# Fitting a nanobody to the strands of a Blautia protein

A surface built from beta strands poses a mixed chemical problem. Its exposed backbone needs hydrogen-bond partners, while greasy and charged side chains sit close together and call for quite different neighbours. The target here, an alpha amylase C-terminal domain-containing protein from Blautia, offered such a surface to a 118-residue nanobody.

Target sequence: MYAFLRKSDKEEILTVLNFDSIDLHNYEIQLPKHKHAVLLLDSNSKLFGGPGTNHYTFKNGSLELQIGHFSGQYFLLK

Starting nanobody: EVQLQASGGGLVQPGGSLRLSCAASGITLSTYQTSWYRQAPGKQREVVATIFNKDLITYQDSVEGRFTISRDMAKNTVYLQMNSLKPEDTAVYFCNARSLGRRLLDYWGQGTQVTVSS

Predicted complex (target, then binder):
């Protein structure tokens, strides 16, 4: 797993990359500065020929996500 | 066996500094997300600072600019440099290591008390 944050004047975008050959479920990333996360893009979405967009939750500074093998996700953080 | 040994807590006056250390054995920290948490009396444990990887280091708003999380890979140790300490920083501080991208492996150190009081 690899992740990084891109900041602009108006937005912070989190990129999450799963380079493993296994799907990850219930994976948590600690983001204590933010209160909300919005999934903008999932490489597993049907738009890209995948099985479907994965689920996530964001509570108490913790992003809990599901991410497919060899996949990426983009989140808008607020 | 895996152990995270936290140390460096103590009593300090407001505006003072402390450096917490968490030495790891049984794992190599470079393959883990590492965090410092704190828990004040009667409150839930909260994340203070996290190194997910070198390009994702995050802080709680209340400590950003005052606290710095870092790692020394040669010593397999994660640190929390705490500057400009305030009474509201008083808590037991815990280090945590969580696996990156595998089964959920989650290790906790024992706490170290930080008390900020005049």
């Amino acid at each position: 797993m690899y992740a990084f944050l891109r900041k602009s004047d108006k937005e912070e975008i989190l990129t999450v990359l799963n380079f493993d050959s296994i799907d990850l479920h219930n994976y948590e990333i600690q983001l204590p500065k933010h209160k909300h996360a919005v999934l903008l893009l999932d490489s597993n979405s049907k738009l890209f020929g995948g099985p479907g967009t994965n689920h996530y939750t964001f509570k108490n500074g913790s992003l809990e996500l599901q991410i497919g093998h060899f996949s990426g996700q983009y989140f808008l953080l607020k | 066996e895996v152990q995270l040994q936290a140390s460096g807590g103590g009593l300090v006056q407001p505006g003072g500094s402390l450096r917490l250390s968490c030495a790891a054995s049984g794992i190599t920290l470079s393959t883990y997300q590492t965090s410092w948490y704190r828990q004040a009396p009667g409150k839930q444990r909260e994340v203070v600072a996290t190194i997910f990887n070198k390009d994702l280091i995050t802080y709680q708003d209340s400590v950003e600019g005052r606290f710095t999380i870092s790692r020394d890979m040669a010593k397999n140790t994660v640190y929390l440099q705490m500057n400009s300490l305030k009474p509201e920083d008083t808590a037991v501080y815990f280090c945590n290591a969580r696996s990156l991208g595998r089964r959920l492996l989650d290790y906790w150190g024992q706490g170290t008390q930080v008390t900020v009081s005049s």

All structures were computed, and every change in binding reflects a model's assessment of the interface rather than a measurement. Numbering runs sequentially along each chain, not by an antibody scheme. Target residues are labelled as such, and all others belong to the binder.

At the start, the second of the nanobody's three binding loops, CDR2, lay against the target's N-terminal strand. CDR1 and CDR3 met the strand running from target Tyr27 to Gln30, where the binder's Arg98 formed a salt bridge with target Glu28.

## The loops around the target's N-terminus

The first trial combined Asn53 to Ile in CDR2 with Gly101 to Met in CDR3. Asn53 had rested against target Tyr2 and hydrogen-bonded to the backbone of target Ala3, while Gly101 grazed target Met1, Asp20 and Leu24. Under these edits, predicted affinity dropped sharply, and no reliable pose emerged. Isoleucine cannot make a side-chain hydrogen bond and methionine adds bulk to a flexible loop, so either could have been responsible.

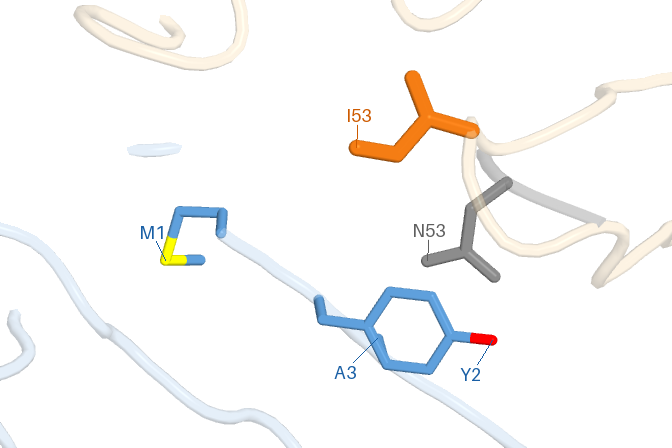
Asn53 to Ile, laid onto the earlier pose near target Met1, Tyr2 and Ala3, with the old side chain gray, the new one orange and target residues blue. In every panel, a dashed line is a polar contact in that particular model; only those that persist from model to model count as bonds in the text.

Next came Leu100 to Met, at a CDR3 position that brushed target Met1 and Tyr27. The edit left predicted affinity about where it was. Methionine settled against target Tyr27, but Phe52 lost touch with target Met1 and Tyr2, suggesting an even trade.

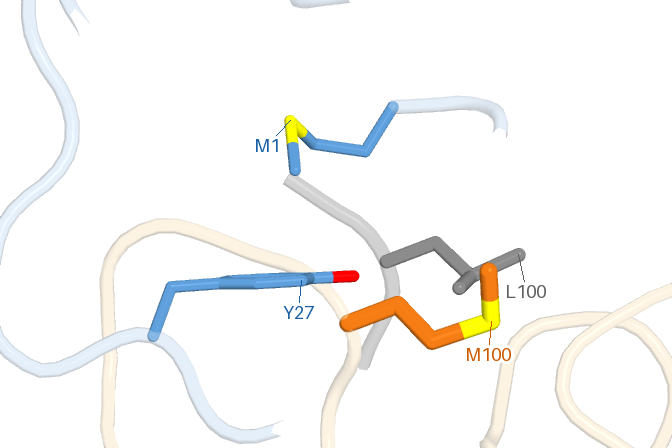
Leu100 to Met beside target Met1 and Tyr27.

Tyr32 to Phe removed a hydroxyl from a CDR1 residue with no lasting target contact. Modelled in the complex, this variant seemed no different as a binder. Phenylalanine also stayed clear of the target, so the hydroxyl probably mattered little.

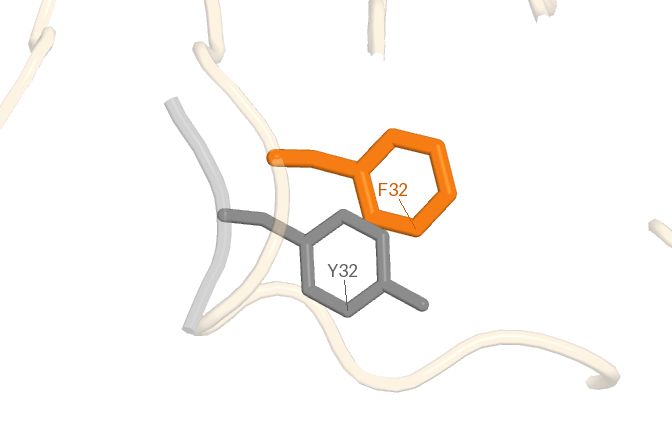
Tyr32 to Phe, with no target residue close enough to draw.

Thr50 to Ser was paired with Leu100 to Val. In CDR2, Thr50 had leaned on target Gln30, while Leu100 only skimmed the surface. Computed binding was on par with the running best. Serine kept its contact and valine met target Met1 and Tyr27, a gain perhaps offset by the loss of Ser99's backbone hydrogen bond to that tyrosine.

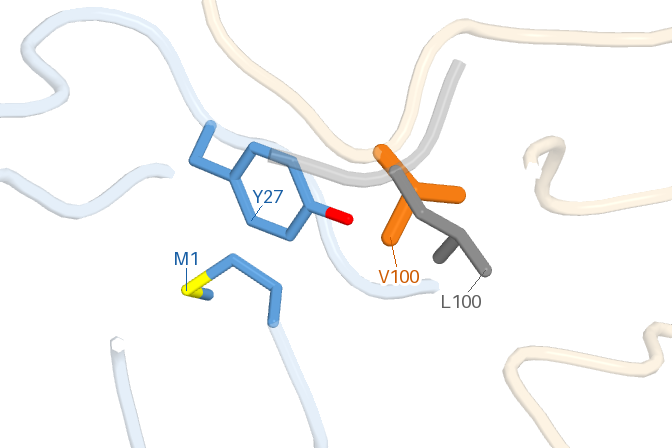
Leu100 to Val beside target Met1 and Tyr27.

Phe52 to Leu shrank a CDR2 side chain that spanned target Met1, Tyr2, Ala3, Tyr27 and Ile29. With leucine in place, predicted binding stayed level. It retained only target Ile29, but Leu56 reached target Leu5 and Leu100 closed onto target Tyr27, which may have compensated.

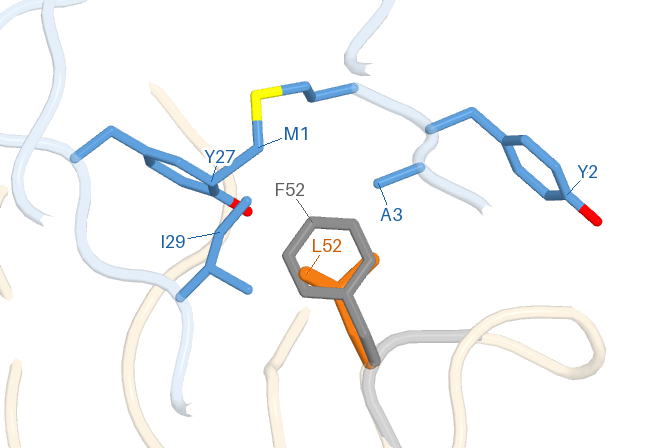
Phe52 to Leu among target Met1, Tyr2, Ala3, Tyr27 and Ile29.

Leu100 to Tyr put a ring where leucine had lightly touched target Met1 and Tyr27. Under this edit, modelled affinity did not move. The ring lay against target Tyr27, while Phe52 lost target Met1. Position 100 appeared tolerant of size, and the starting design remained the running best.

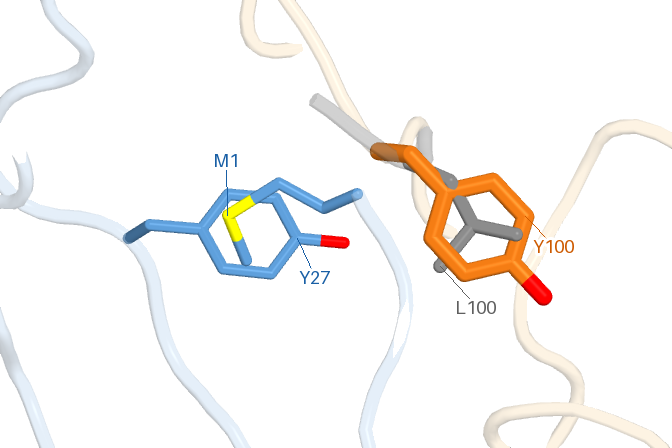
Leu100 to Tyr beside target Met1 and Tyr27.

## The base of CDR3 and neighbouring CDR1

Asp106 to Asn removed a negative charge from a CDR3 residue that made no steady contact with the target. The edit boosted predicted affinity and was carried forward. Asn106 made no steady contact either. Elsewhere, Leu104 met target Asn26 and Gln33 pressed against target Gln30, which lost its packing with Val47 and its hydrogen bond with Thr58. The loop may have settled differently, but the contacts offer no direct explanation.

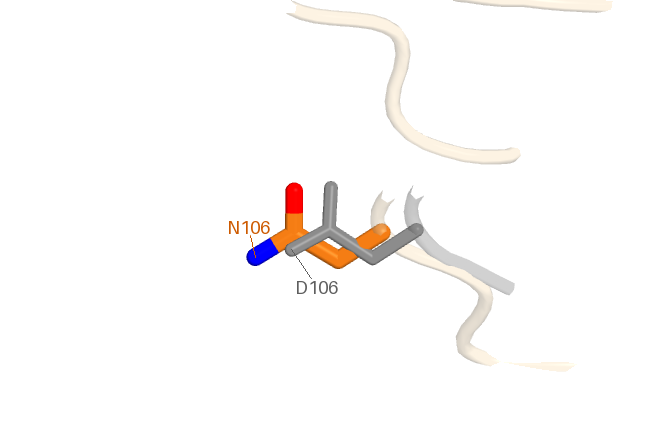
Asp106 to Asn, with no target residue near enough to show.

Gln33 to Pro replaced a CDR1 side chain that hydrogen-bonded to the backbone of target Glu28 and Gln30. The modelled variant seemed to bind about as well as the running best, and glutamine stayed. Proline merely grazed target Tyr27, so the contacts do not explain why losing those bonds cost so little.

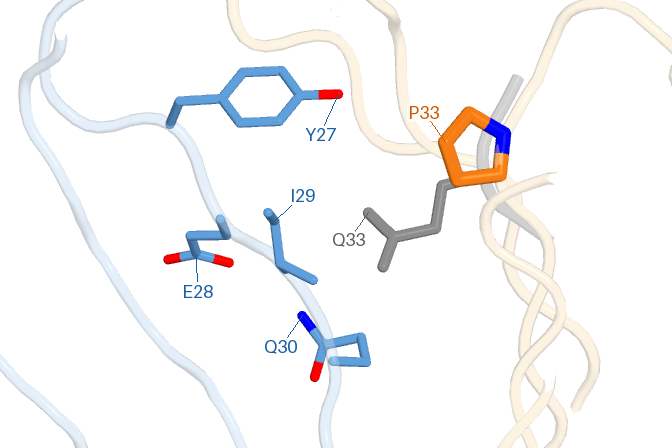
Gln33 to Pro alongside target Tyr27, Glu28, Ile29 and Gln30.

## CDR2 along the first strand

Asn53 to Ile returned, now with Asp55 to Asn. Both old residues had touched target Tyr2, with Asp55 hydrogen-bonding to it and Asn53 to the backbone of target Ala3. Predicted binding was far weaker than that of the running best, and the binder could not be placed with confidence. Suspicion fell on Ile53, shared with the first trial, although it was never tested alone.

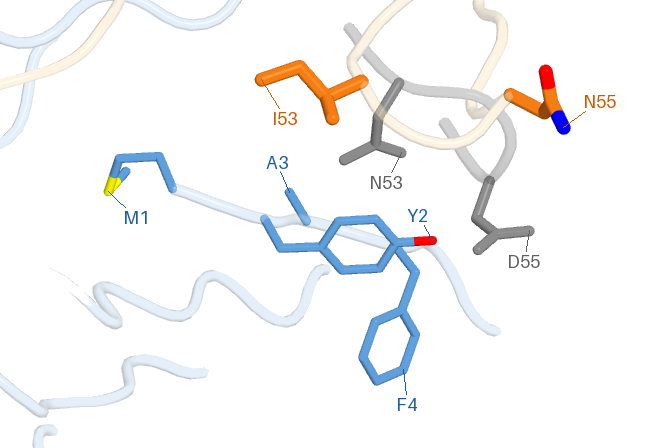
Asn53 to Ile and Asp55 to Asn, laid onto the earlier pose beside target Met1 through Phe4.

Phe52 to Leu was then tried in the design carrying Asn106, where the ring still spanned target Met1 through Ala3, Tyr27 and Ile29. With leucine in place, predicted binding rose, and the edit was kept.

Leu52 only brushed target Ala3. However, Asp55 now lay against target Phe4 and paired backbone to backbone with target Leu5, while Thr50 hydrogen-bonded to the backbone of target Gln30. The smaller side chain may have let CDR2 align with the strand. Because the same edit had been neutral earlier, its benefit apparently depended on Asn106.

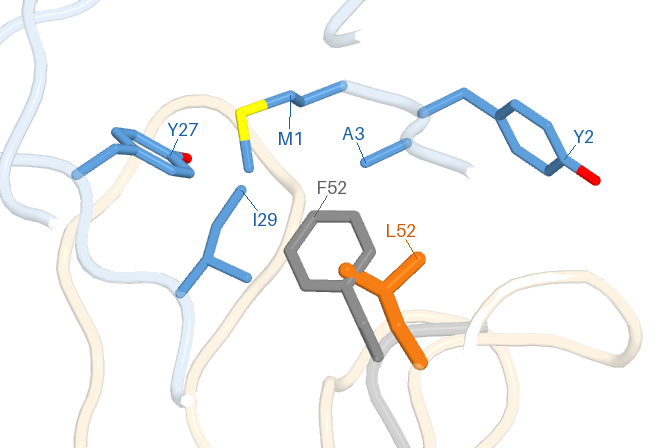
Phe52 to Leu with target Met1, Tyr2, Ala3, Tyr27 and Ile29.

Asn53 to Asp came with Tyr59 to Leu. Asn53 still engaged target Tyr2 and Ala3, while Tyr59, at the end of CDR2, skimmed target Pro32 and Lys33. Under this pair, computed affinity moved downward. Leu59 skimmed the same residues, but Asp53 lost both its packing and its hydrogen bond. Unlike asparagine, charged aspartate cannot donate a hydrogen bond to a backbone carbonyl, a plausible cause.

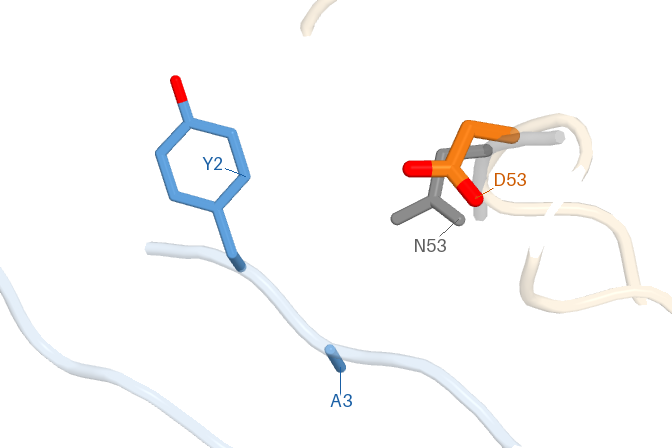
Asn53 to Asp beside target Tyr2 and Ala3.

## Around target Glu28 to Pro32

Ser35 to Lys lengthened a small CDR1 residue that had just reached target Gln30. The edit severely compromised predicted affinity. Lysine formed a salt bridge with target Glu28 and lay against target Gln30, while Gln33 lost its hold on target Ile29 and Gln30. Since Gln33 had been replaceable, the likelier cost was fitting a long, charged side chain into a tight space.

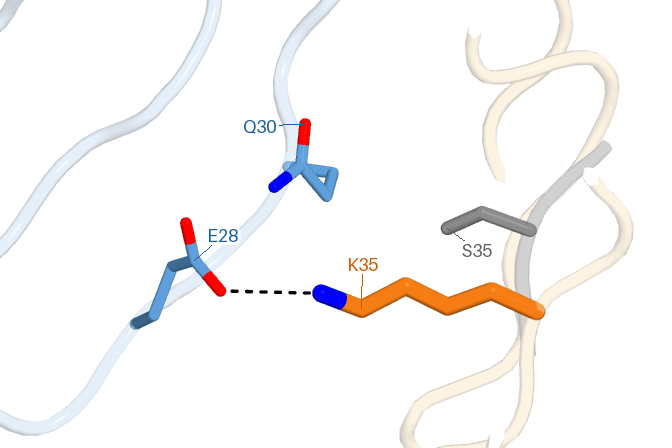
Ser35 to Lys beside target Glu28 and Gln30.

Leu56 to Phe and Thr58 to Arg enlarged two CDR2 residues. Leu56 had covered target Ala3, Phe4 and Leu5, and Thr58 had rested on target Leu31 and Pro32. Modelled in the complex, this variant seemed a much weaker binder.

Phe56 added target Leu14, Ile29 and Leu31, and Arg58 formed a salt bridge with target Glu12. Yet the hydrogen bonds from Gln33 to target Glu28 and from Thr50 to target Gln30 disappeared. The combined bulk may have propped the binder away from that strand's backbone.

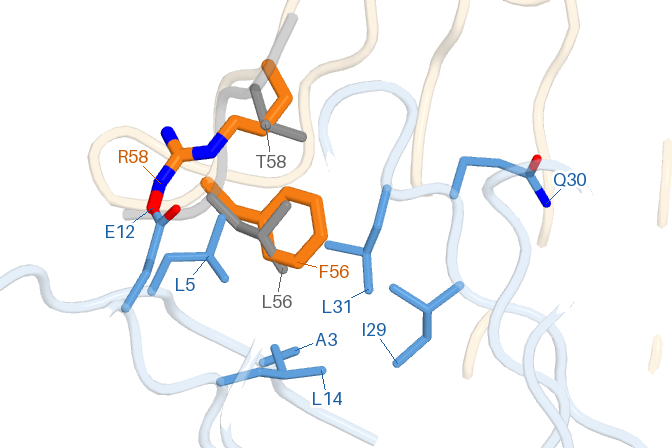
Leu56 to Phe and Thr58 to Arg among target Ala3, Leu5, Glu12, Leu14 and Ile29 through Leu31.

## The CDR3 tip and the interface rim

Thr34 to Val in CDR1 accompanied Leu100 to Met. Thr34 had no lasting target contact, while Leu100 by now shared a backbone hydrogen bond with target Met1. Predicted binding was stronger than that of the running best, and both edits were carried forward.

Met100 kept the bond and added packing against target Met1, while the backbones of Arg102 and Arg103 bonded to target Tyr27. Val34 stayed off the target but might have steadied the loops. Methionine alone had been neutral in the starting design, so neither edit can take sole credit.

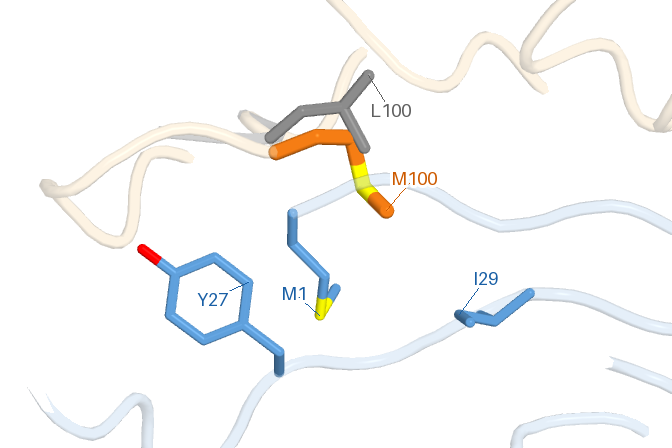
Leu100 to Met near target Met1, Tyr27 and Ile29.

Leu104 to Trp enlarged a CDR3 residue nestled against target Asn26 and Tyr27. With tryptophan in place, predicted binding fell. The ring touched target Asn26 and Glu28, while Met100's packing and the bonds from Arg102 and Arg103 to target Tyr27 were lost. It probably pushed the loop out of position.

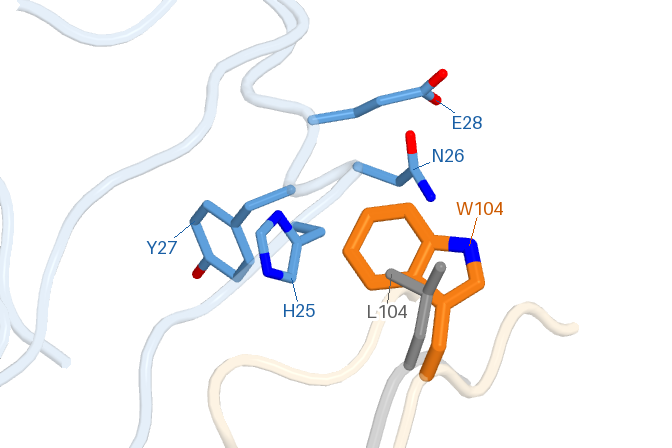
Leu104 to Trp alongside target His25 through Glu28.

Leu52 to Thr and Leu104 to Gly trimmed two leucines, the first touching target Ala3 and the second target Asn26 and Tyr27. Under these edits, predicted affinity fell steeply, leaving no trustworthy pose. Lost hydrophobic contact or a floppier CDR3 could account for it, but the effects could not be separated.

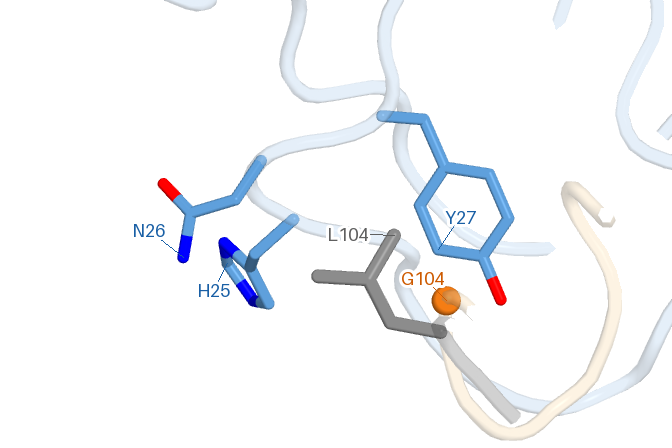
Leu104 to Gly, laid onto the earlier pose near target His25, Asn26 and Tyr27.

Ser35 to Lys reappeared with Arg102 to Gln. Ser35 now sat against target Gln30, while Arg102 touched target Ile22, formed a salt bridge with target Asp20 and bonded to target Tyr27. The pair greatly reduced predicted affinity. Gln102 exchanged those contacts for a hydrogen bond to the backbone of target Asp23. Lys35 again paired with target Glu28, and Tyr37 lost its bond to target Gln30. Given its earlier effect alone, lysine may have been enough to cause the drop.

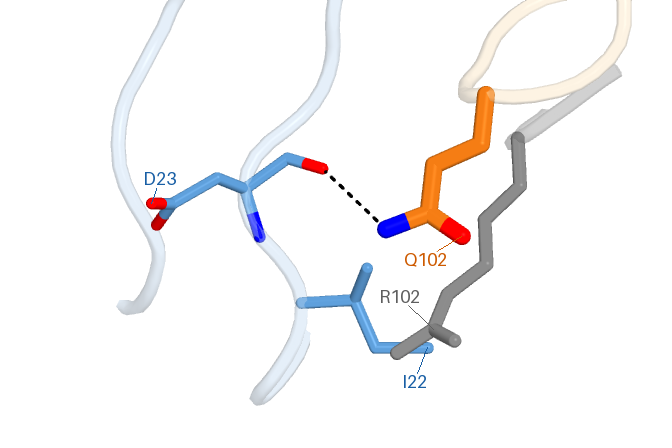
Arg102 to Gln near target Ile22 and Asp23, with the old binder laid onto the new pose.

Tyr59 to Leu was tried alone, where tyrosine had grazed target Pro32 and Lys33. The modelled variant seemed no different as a binder and was not kept. Leucine made the same glancing contacts. This pointed to Asp53 as the cause of the earlier paired loss, although the background had since changed.

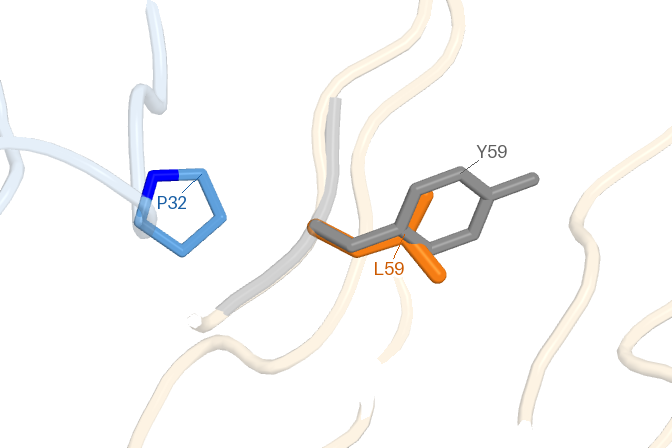
Tyr59 to Leu beside target Pro32.

## The whole interface

The best design overall carried Thr34 to Val, Phe52 to Leu, Leu100 to Met and Asp106 to Asn. Its interface was confidently modelled, and its predicted binding was far better than at the start.

Final nanobody: EVQLQASGGGLVQPGGSLRLSCAASGITLSTYQVSWYRQAPGKQREVVATILNKDLITYQDSVEGRFTISRDMAKNTVYLQMNSLKPEDTAVYFCNARSMGRRLLNYWGQGTQVTVSS

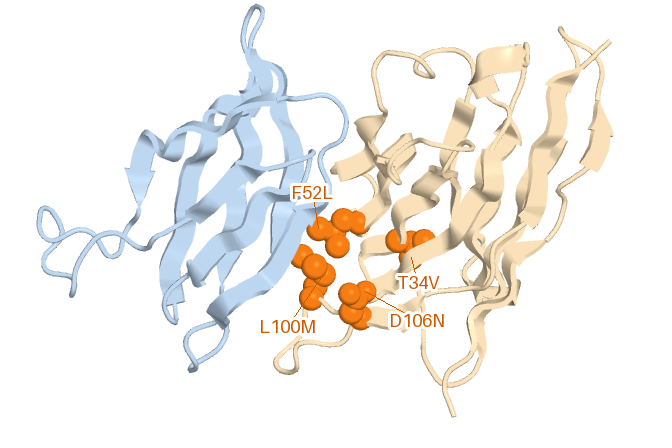
The final complex, with the target pale blue, the binder pale orange and the changed side chains as orange spheres.

The predictions favored a binder that satisfies this target's exposed backbone. Asn53 and Asp55 bonded to target Ala3 and Leu5, Thr50 to target Gln30, and Met100 to target Met1. Position 53 appeared to need its amide, whereas the bonds from Gln33 were dispensable when tested.

They also favored moderately sized hydrophobic side chains: leucines at 52 and 56 against the first strand, and at 104 beside target Asn26 and Tyr27. Around these, the CDR3 backbone engaged target Tyr27, and Arg98, Arg102 and Glu64 paired with target Glu28, Asp20 and Lys33, though none of those salt bridges was tested in isolation.

The predictions argued for keeping position 35 small, and for avoiding tryptophan at 104, added bulk at 56 and 58 together, and the joint trimming of 52 and 104. New salt bridges and broader packing did not pay when they came with a disturbed fit along the strands.